Scientist: The target is a CRP family transcription regulator from Prevotellaceae, possibly a single domain: MDHAFSNRLLLIPLFQGFSRLDFLDIVEKTTFDFRSYKPSQTVVRQGEESHSLCIILKGEVECITDSPDHTYKFHERITAPCIVQPECLFGLHNRYAHSFKAIGEVQVVMLNKQSVRHLLSQYPAFQINFYNLICTYAQHVSGLLCQMRRTTIEERFRTFMQRRSLRPSGCKELHIRMEDLALELGTTRLRVSQMLADLSKRALISHSRGSIVVHALELL

The starting design is a 63-residue minibinder: GSRRYTREELRGYLDDLEREHPSAASYLRFFKELLEESDSPDYFSFMYEVYQRLKARFRREAQ

Structure prediction before any mutation:
Amino acid sequence: MDHAFSNRLLLIPLFQGFSRLDFLDIVEKTTFDFRSYKPSQTVVRQGEESHSLCIILKGEVECITDSPDHTYKFHERITAPCIVQPECLFGLHNRYAHSFKAIGEVQVVMLNKQSVRHLLSQYPAFQINFYNLICTYAQHVSGLLCQMRRTTIEERFRTFMQRRSLRPSGCKELHIRMEDLALELGTTRLRVSQMLADLSKRALISHSRGSIVVHALELL
Amino acid sequence: GSRRYTREELRGYLDDLEREHPSAASYLRFFKELLEESDSPDYFSFMYEVYQRLKARFRREAQ
């Protein structure tokens, strides 16, 4: 299929490999719930139960995470396309781990569980794509758990940020007290402060009281 | 042979369908935006097929 048959839905990994006839069939039989969000509107909220597969088609969102013990907050900007936590749709733990909030205008499609089950049963390409999506996520998580701890404080900080990020690249914002960050990194406040000052001199972060902005995680 | 459709014709068809089925406005807006994905005559022929499927579907659902 040349690019002439590509459309916004086919740019989403879940619909890769769909034929023209497959697309016509889903248009006739499947209802997509298209939604638009204005700046500052919440798309999904941390702790809410997932009832639909949420796909961000266009725009930019802020992914916001409050740690369970409330010792830190983590912010990450995510540009479409983005499938919002597909791992929460099925299984035993169906609650969103993050809030997603529109930065600008955002377009979303929602597929309820019944629609997703229908697509999984009727379209082998959708089924394989869904397995690949979930398996790739599981492989990523497993890789983070098996990551070898390094001795430098900077390496421990990088690992801390990577483990909390949905995407391996881009701008991240961490809100944490220096005492709590020192505890997380297994070091002293002084050594954390020294490490952050060095990263700031190298233009890798911006640091203000209680707030650390990593400009590009992939460069850290 | 196949008729060649223009983007403007297809947008008009989808606009008419939206007027007939205003509750589907956001659904049809997505397909109107899809008209911008390509300038290919084959793509517009495909989008006409999409329109025909949507029209048939909405007529069945409206009764």

Where do they meet?

Colleague: The binder's second and third helices cover a hydrophobic target surface that includes F5, L9, F23, L24, V27, F34 and L57, with charged R8, R20 and E28 alongside. Every structure and binding outcome here is computed, not measured.

Scientist: Each variant is compared with the incumbent, the best design so far. What does E49->D/R57->P do to the binder?

Colleague: It is predicted to impair binding severely, leaving no reliable pose. E49 lies against target L24, while R57 hydrogen-bonds to target T31 and the backbone of V27 and T30. Proline cannot supply those bonds and probably distorts helix 3, though the shorter aspartate may contribute.

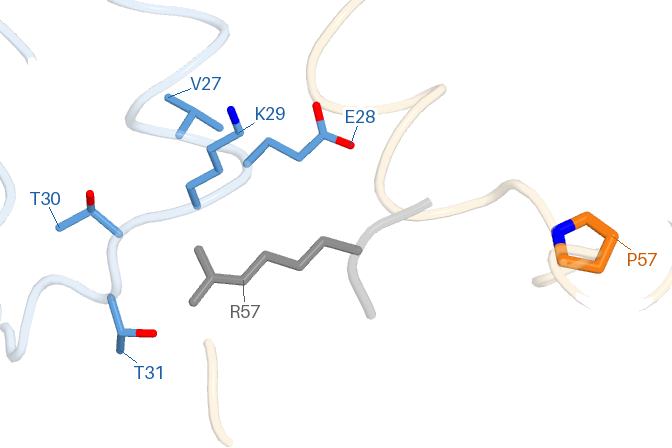
R57->P, overlaid on the earlier pose near target V27 to T31, with the old side chain gray, the new one orange and target residues blue. Throughout, dashed lines are the polar contacts of just the one model drawn; a bond that most other predictions lack is treated as absent in the text.

Scientist: And E33->R/R57->Q?

Colleague: Predicted binding is impaired. Glutamine keeps the bonds to target T30 and T31 but misses the V27 backbone. R33 only grazes target Q107, to which E33 hydrogen-bonds. Either loss could outweigh the contacts gained elsewhere.

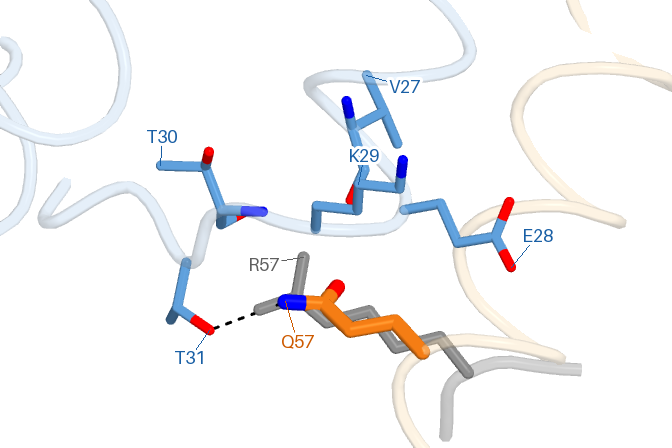
R57->Q beside target V27, E28, T30 and T31.

Scientist: What about F46->W/R57->W?

Colleague: The pair is predicted to impair binding greatly, with no dependable placement. F46 nestles among target F5, R20, F23 and L24. Tryptophan might crowd that site, or fail to reproduce arginine's hydrogen bonds at 57.

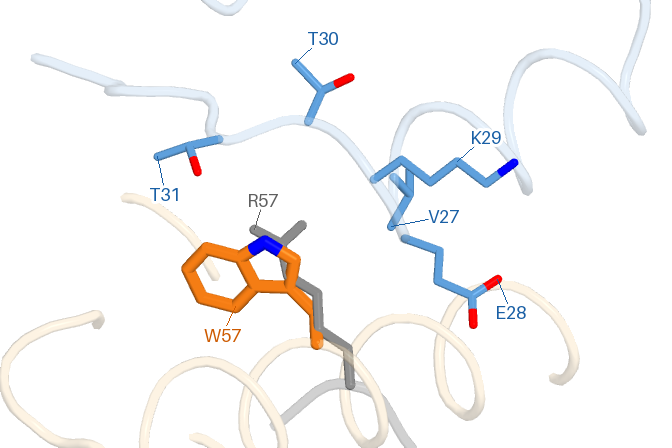
R57->W near target V27 to T31.

Scientist: How does F31->E/E33->T fare?

Colleague: Binding is predicted to be heavily impaired, and the pose is uncertain. Glutamate puts a charge where F31 meets hydrophobic target V27, and threonine may be too short to reach target Q107.

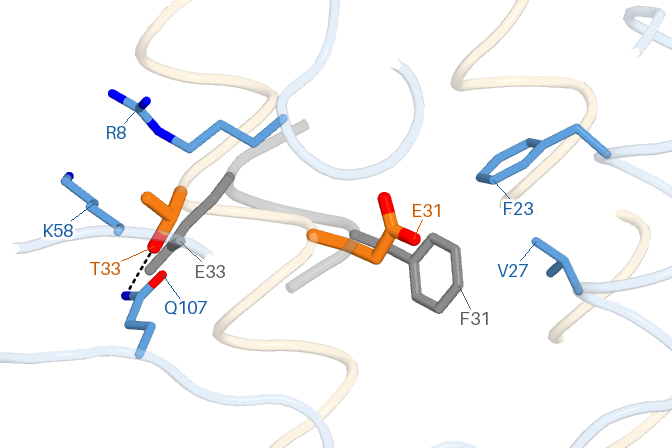
F31->E and E33->T with target R8, F23, V27 and Q107.

Scientist: Suppose it is F31->Y/F46->E.

Colleague: That is predicted to impair binding drastically, with no trustworthy complex. Replacing F46's ring with a charge probably suits its largely nonpolar site poorly. Tyrosine's hydroxyl near target V27 could also be costly.

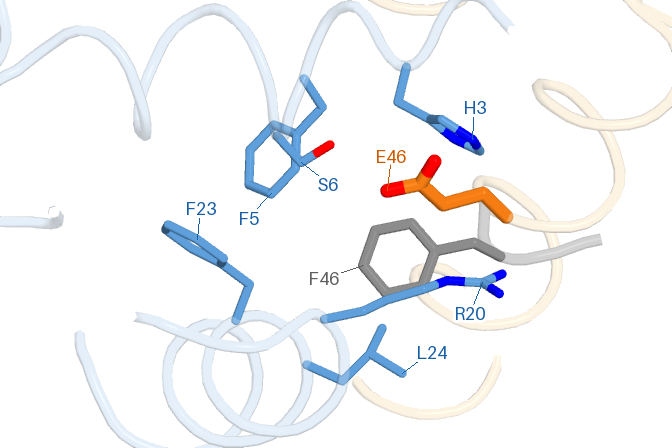
F46->E among target F5, R20, F23 and L24.

Scientist: And L54->F/R60->Q?

Colleague: A large impairment of binding is predicted, again without a settled pose. Phenylalanine may be too bulky where L54 touches target V27, and neutral glutamine cannot keep R60's salt bridge to target E28.

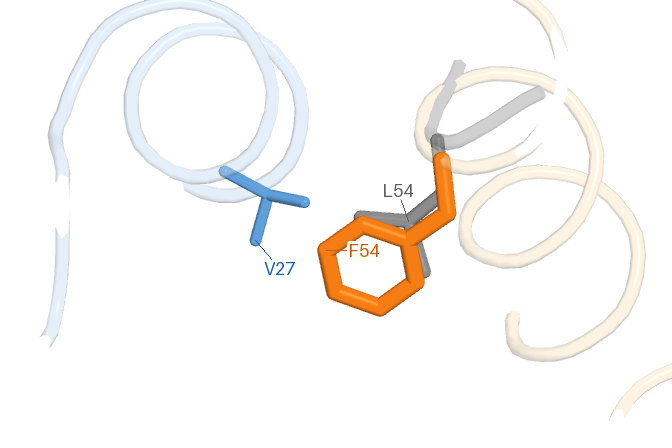
L54->F beside target V27.

Scientist: What happens with Y27->Q/A56->I?

Colleague: It is predicted to improve binding, and becomes the incumbent. Y27 bonds to the target's T30 backbone and rests on T31, F32 and F34. The slimmer glutamine bonds to the F32 backbone instead and still touches F34. Isoleucine reaches target E28, where alanine makes no lasting contact, and binder R53 gains a bond to the target's L24 backbone. Either mutation could account for the gain.

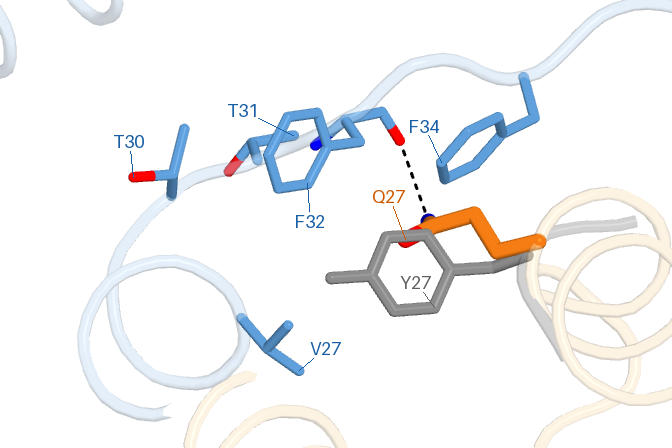
Y27->Q near target T30, T31, F32 and F34.

Scientist: On that background, what about S38->Q/F46->W?

Colleague: The variant is predicted to impair binding. Q38, in a loop, merely brushes target S6. W46 keeps phenylalanine's partners, but binder V50 loses target F23 and binder I56 loses target E28. Perhaps the larger ring nudges helix 3 out of place.

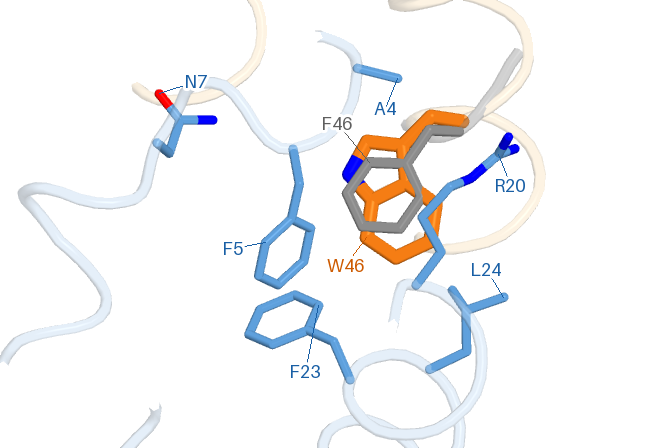
F46->W among target F5, R20, F23 and L24.

Scientist: And E33->W/V50->G?

Colleague: The prediction is impaired binding. W33 gives up a salt bridge to target R8 but lies against R8, F34 and L57 and still bonds to Q107. Glycine gives up valine's packing on target F23 and L24, and may loosen the helix. Binder F30 and L34 also lose contacts, so tryptophan's broader reach apparently cannot compensate.

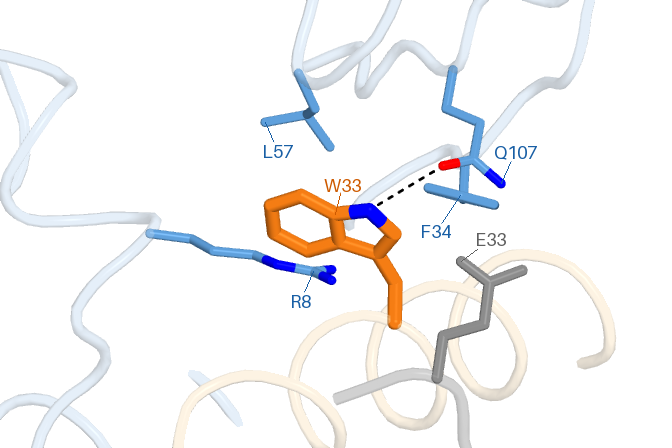
E33->W against target R8, F34, L57 and Q107.

Scientist: How about H21->N/R57->H?

Colleague: Binding is predicted to improve, making this the incumbent. Loop position 21 has no steady target contact either way. Histidine trades arginine's bonds to the target's V27 and T30 backbone for one to the E28 backbone, and rests on E28 and T31. Binder E61 now bonds to target T31, and binder S26 meets target F34. The compact ring may fit this edge better, though an indirect effect of N21 remains possible.

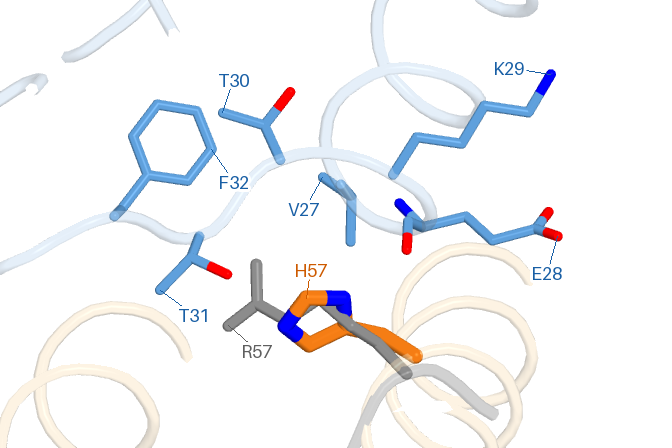
R57->H beside target V27, E28, T30 and T31.

Scientist: What does F46->S/E61->Q do?

Colleague: It is predicted to impair binding. Q61 preserves the bond to target T31, whereas serine abandons the ring's packing and only skims target H3 and R20. Binder V50 also loses target F23. The vacated hydrophobic site is the likelier cause.

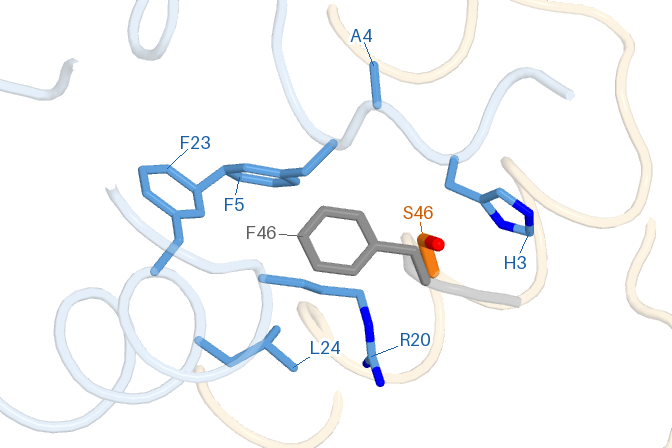
F46->S with target H3, F5, R20, F23 and L24.

Scientist: And L10->V/S26->L?

Colleague: Improved binding is predicted, so both mutations carry forward. Serine touches only target F34, while leucine extends along the strand to R35 and S36. Binder L34 also picks up target L9. The added nonpolar coverage plausibly helps, although V10, in helix 1 and without target contacts, could act through the fold.

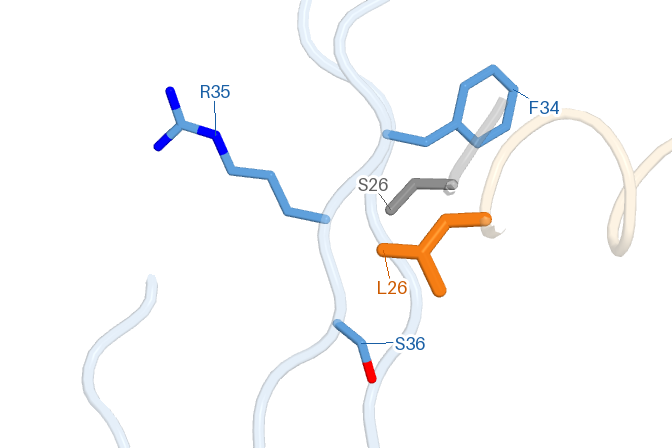
S26->L along target F34, R35 and S36.

Scientist: What if Q27->Y/H57->R restores those two starting residues?

Colleague: That is predicted to impair binding sharply. Tyrosine adds packing on target F32, and arginine recovers its bonds to target V27, T30 and T31. However, histidine's contacts with target E28 go, as does binder E61's bond to T31. The contacts alone don't explain so large a drop.

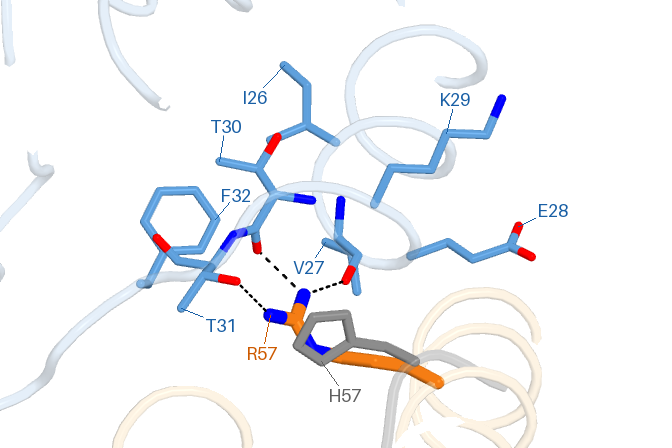
H57->R beside target V27, E28, T30 and T31.

Scientist: How does R53->M/L54->F compare?

Colleague: Predicted binding is badly impaired, with no credible pose. Methionine can form neither R53's salt bridge to target E28 nor its bond to the target's L24 backbone. Phenylalanine may again crowd target V27.

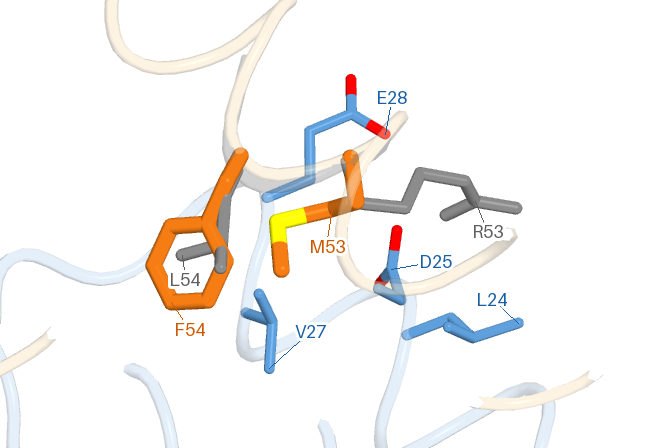
R53->M and L54->F, overlaid on the earlier pose near target L24, V27 and E28.

Scientist: And E37->R/R53->Y?

Colleague: These are predicted to impair binding severely, leaving the placement unresolved. E37 hydrogen-bonds to target S6 and the backbone of N7 and R8. Arginine cannot accept such bonds and brings positive charge near R8, while tyrosine removes the salt bridge to target E28.

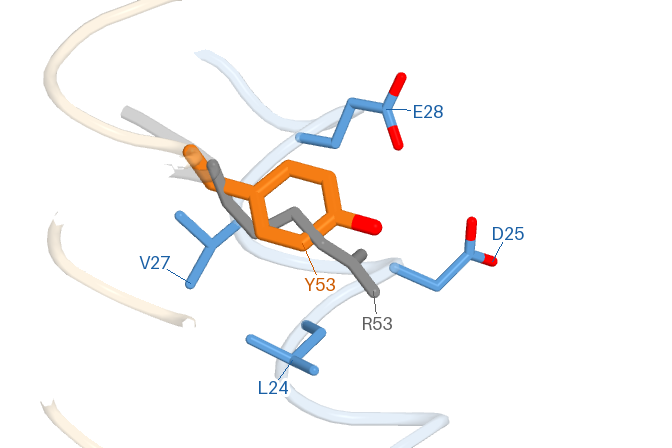
R53->Y near target L24, D25, V27 and E28.

Scientist: What about E33->P/L54->I?

Colleague: Binding is predicted to be greatly impaired, despite modest contact changes. E33 only grazes target K58 and Q107, and isoleucine still touches target V27. Binder L26 loses target S36, and binder R53 its bond to the L24 backbone. Proline may distort helix 2, or isoleucine's branching may shift helix 3.

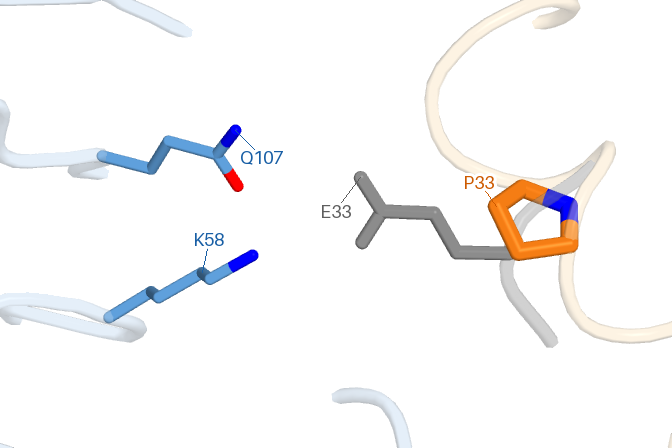
E33->P near target K58 and Q107.

Scientist: And E37->Q/R53->I?

Colleague: This is predicted to impair binding by a wide margin. Q37 touches target R8 but loses glutamate's hydrogen bonds. I53 lies against target L24, V27 and E28 without arginine's polar links, and binder I56 and H57 both lose E28. Packing seemingly cannot replace these charged anchors.

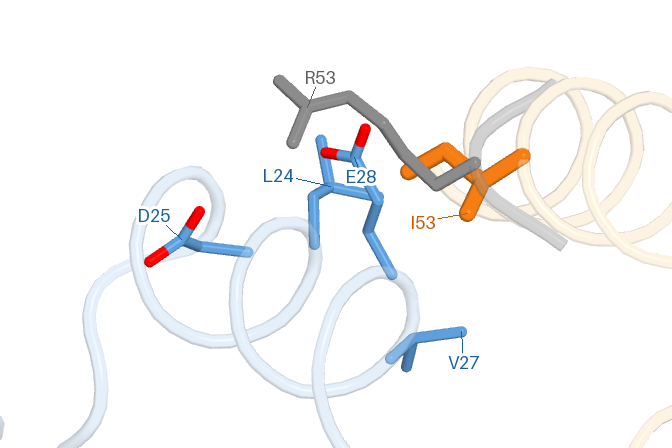
R53->I against target L24, V27 and E28.

Scientist: Which design comes out best overall?

Colleague: The one carrying L10->V/H21->N/S26->L/Y27->Q/A56->I/R57->H. It is predicted to improve binding greatly over the start, with a confidently modelled interface: GSRRYTREEVRGYLDDLERENPSAALQLRFFKELLEESDSPDYFSFMYEVYQRLKIHFRREAQ

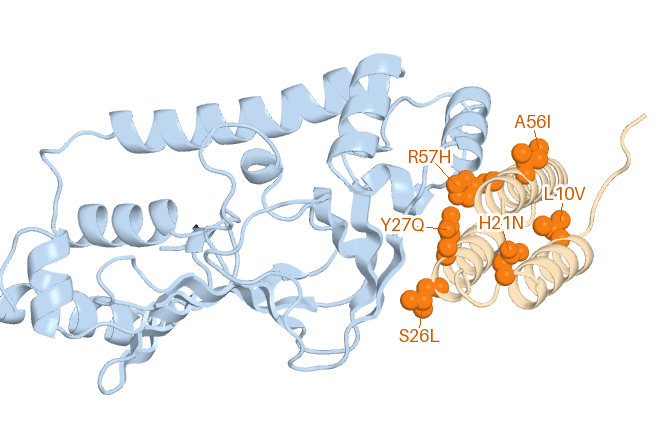
The final complex, with the target pale blue, the binder pale orange and side chains that differ from the start as orange spheres.

Scientist: So what does this target want?

Colleague: The predictions favor a hydrophobic center: binder F46 among target F5, R20, F23 and L24, with F31, V50 and L54 covering the F23, L24 and V27 patch. Binder L26, Q27 and F30 cover target F34, and binder L34 meets target L9.

Around that, they favor matched polar groups: acidic E37 at target S6 to R8, basic R53 and R60 at target E28, I56 and compact H57 against that same glutamate, and E61 at target T31.

They disfavor proline or glycine in the contacting helices, charges at 31 or 46, replacing F46 or L54, and removing the charges at 37, 53 or 60. Because the mutations come in pairs, each single-position preference remains an inference.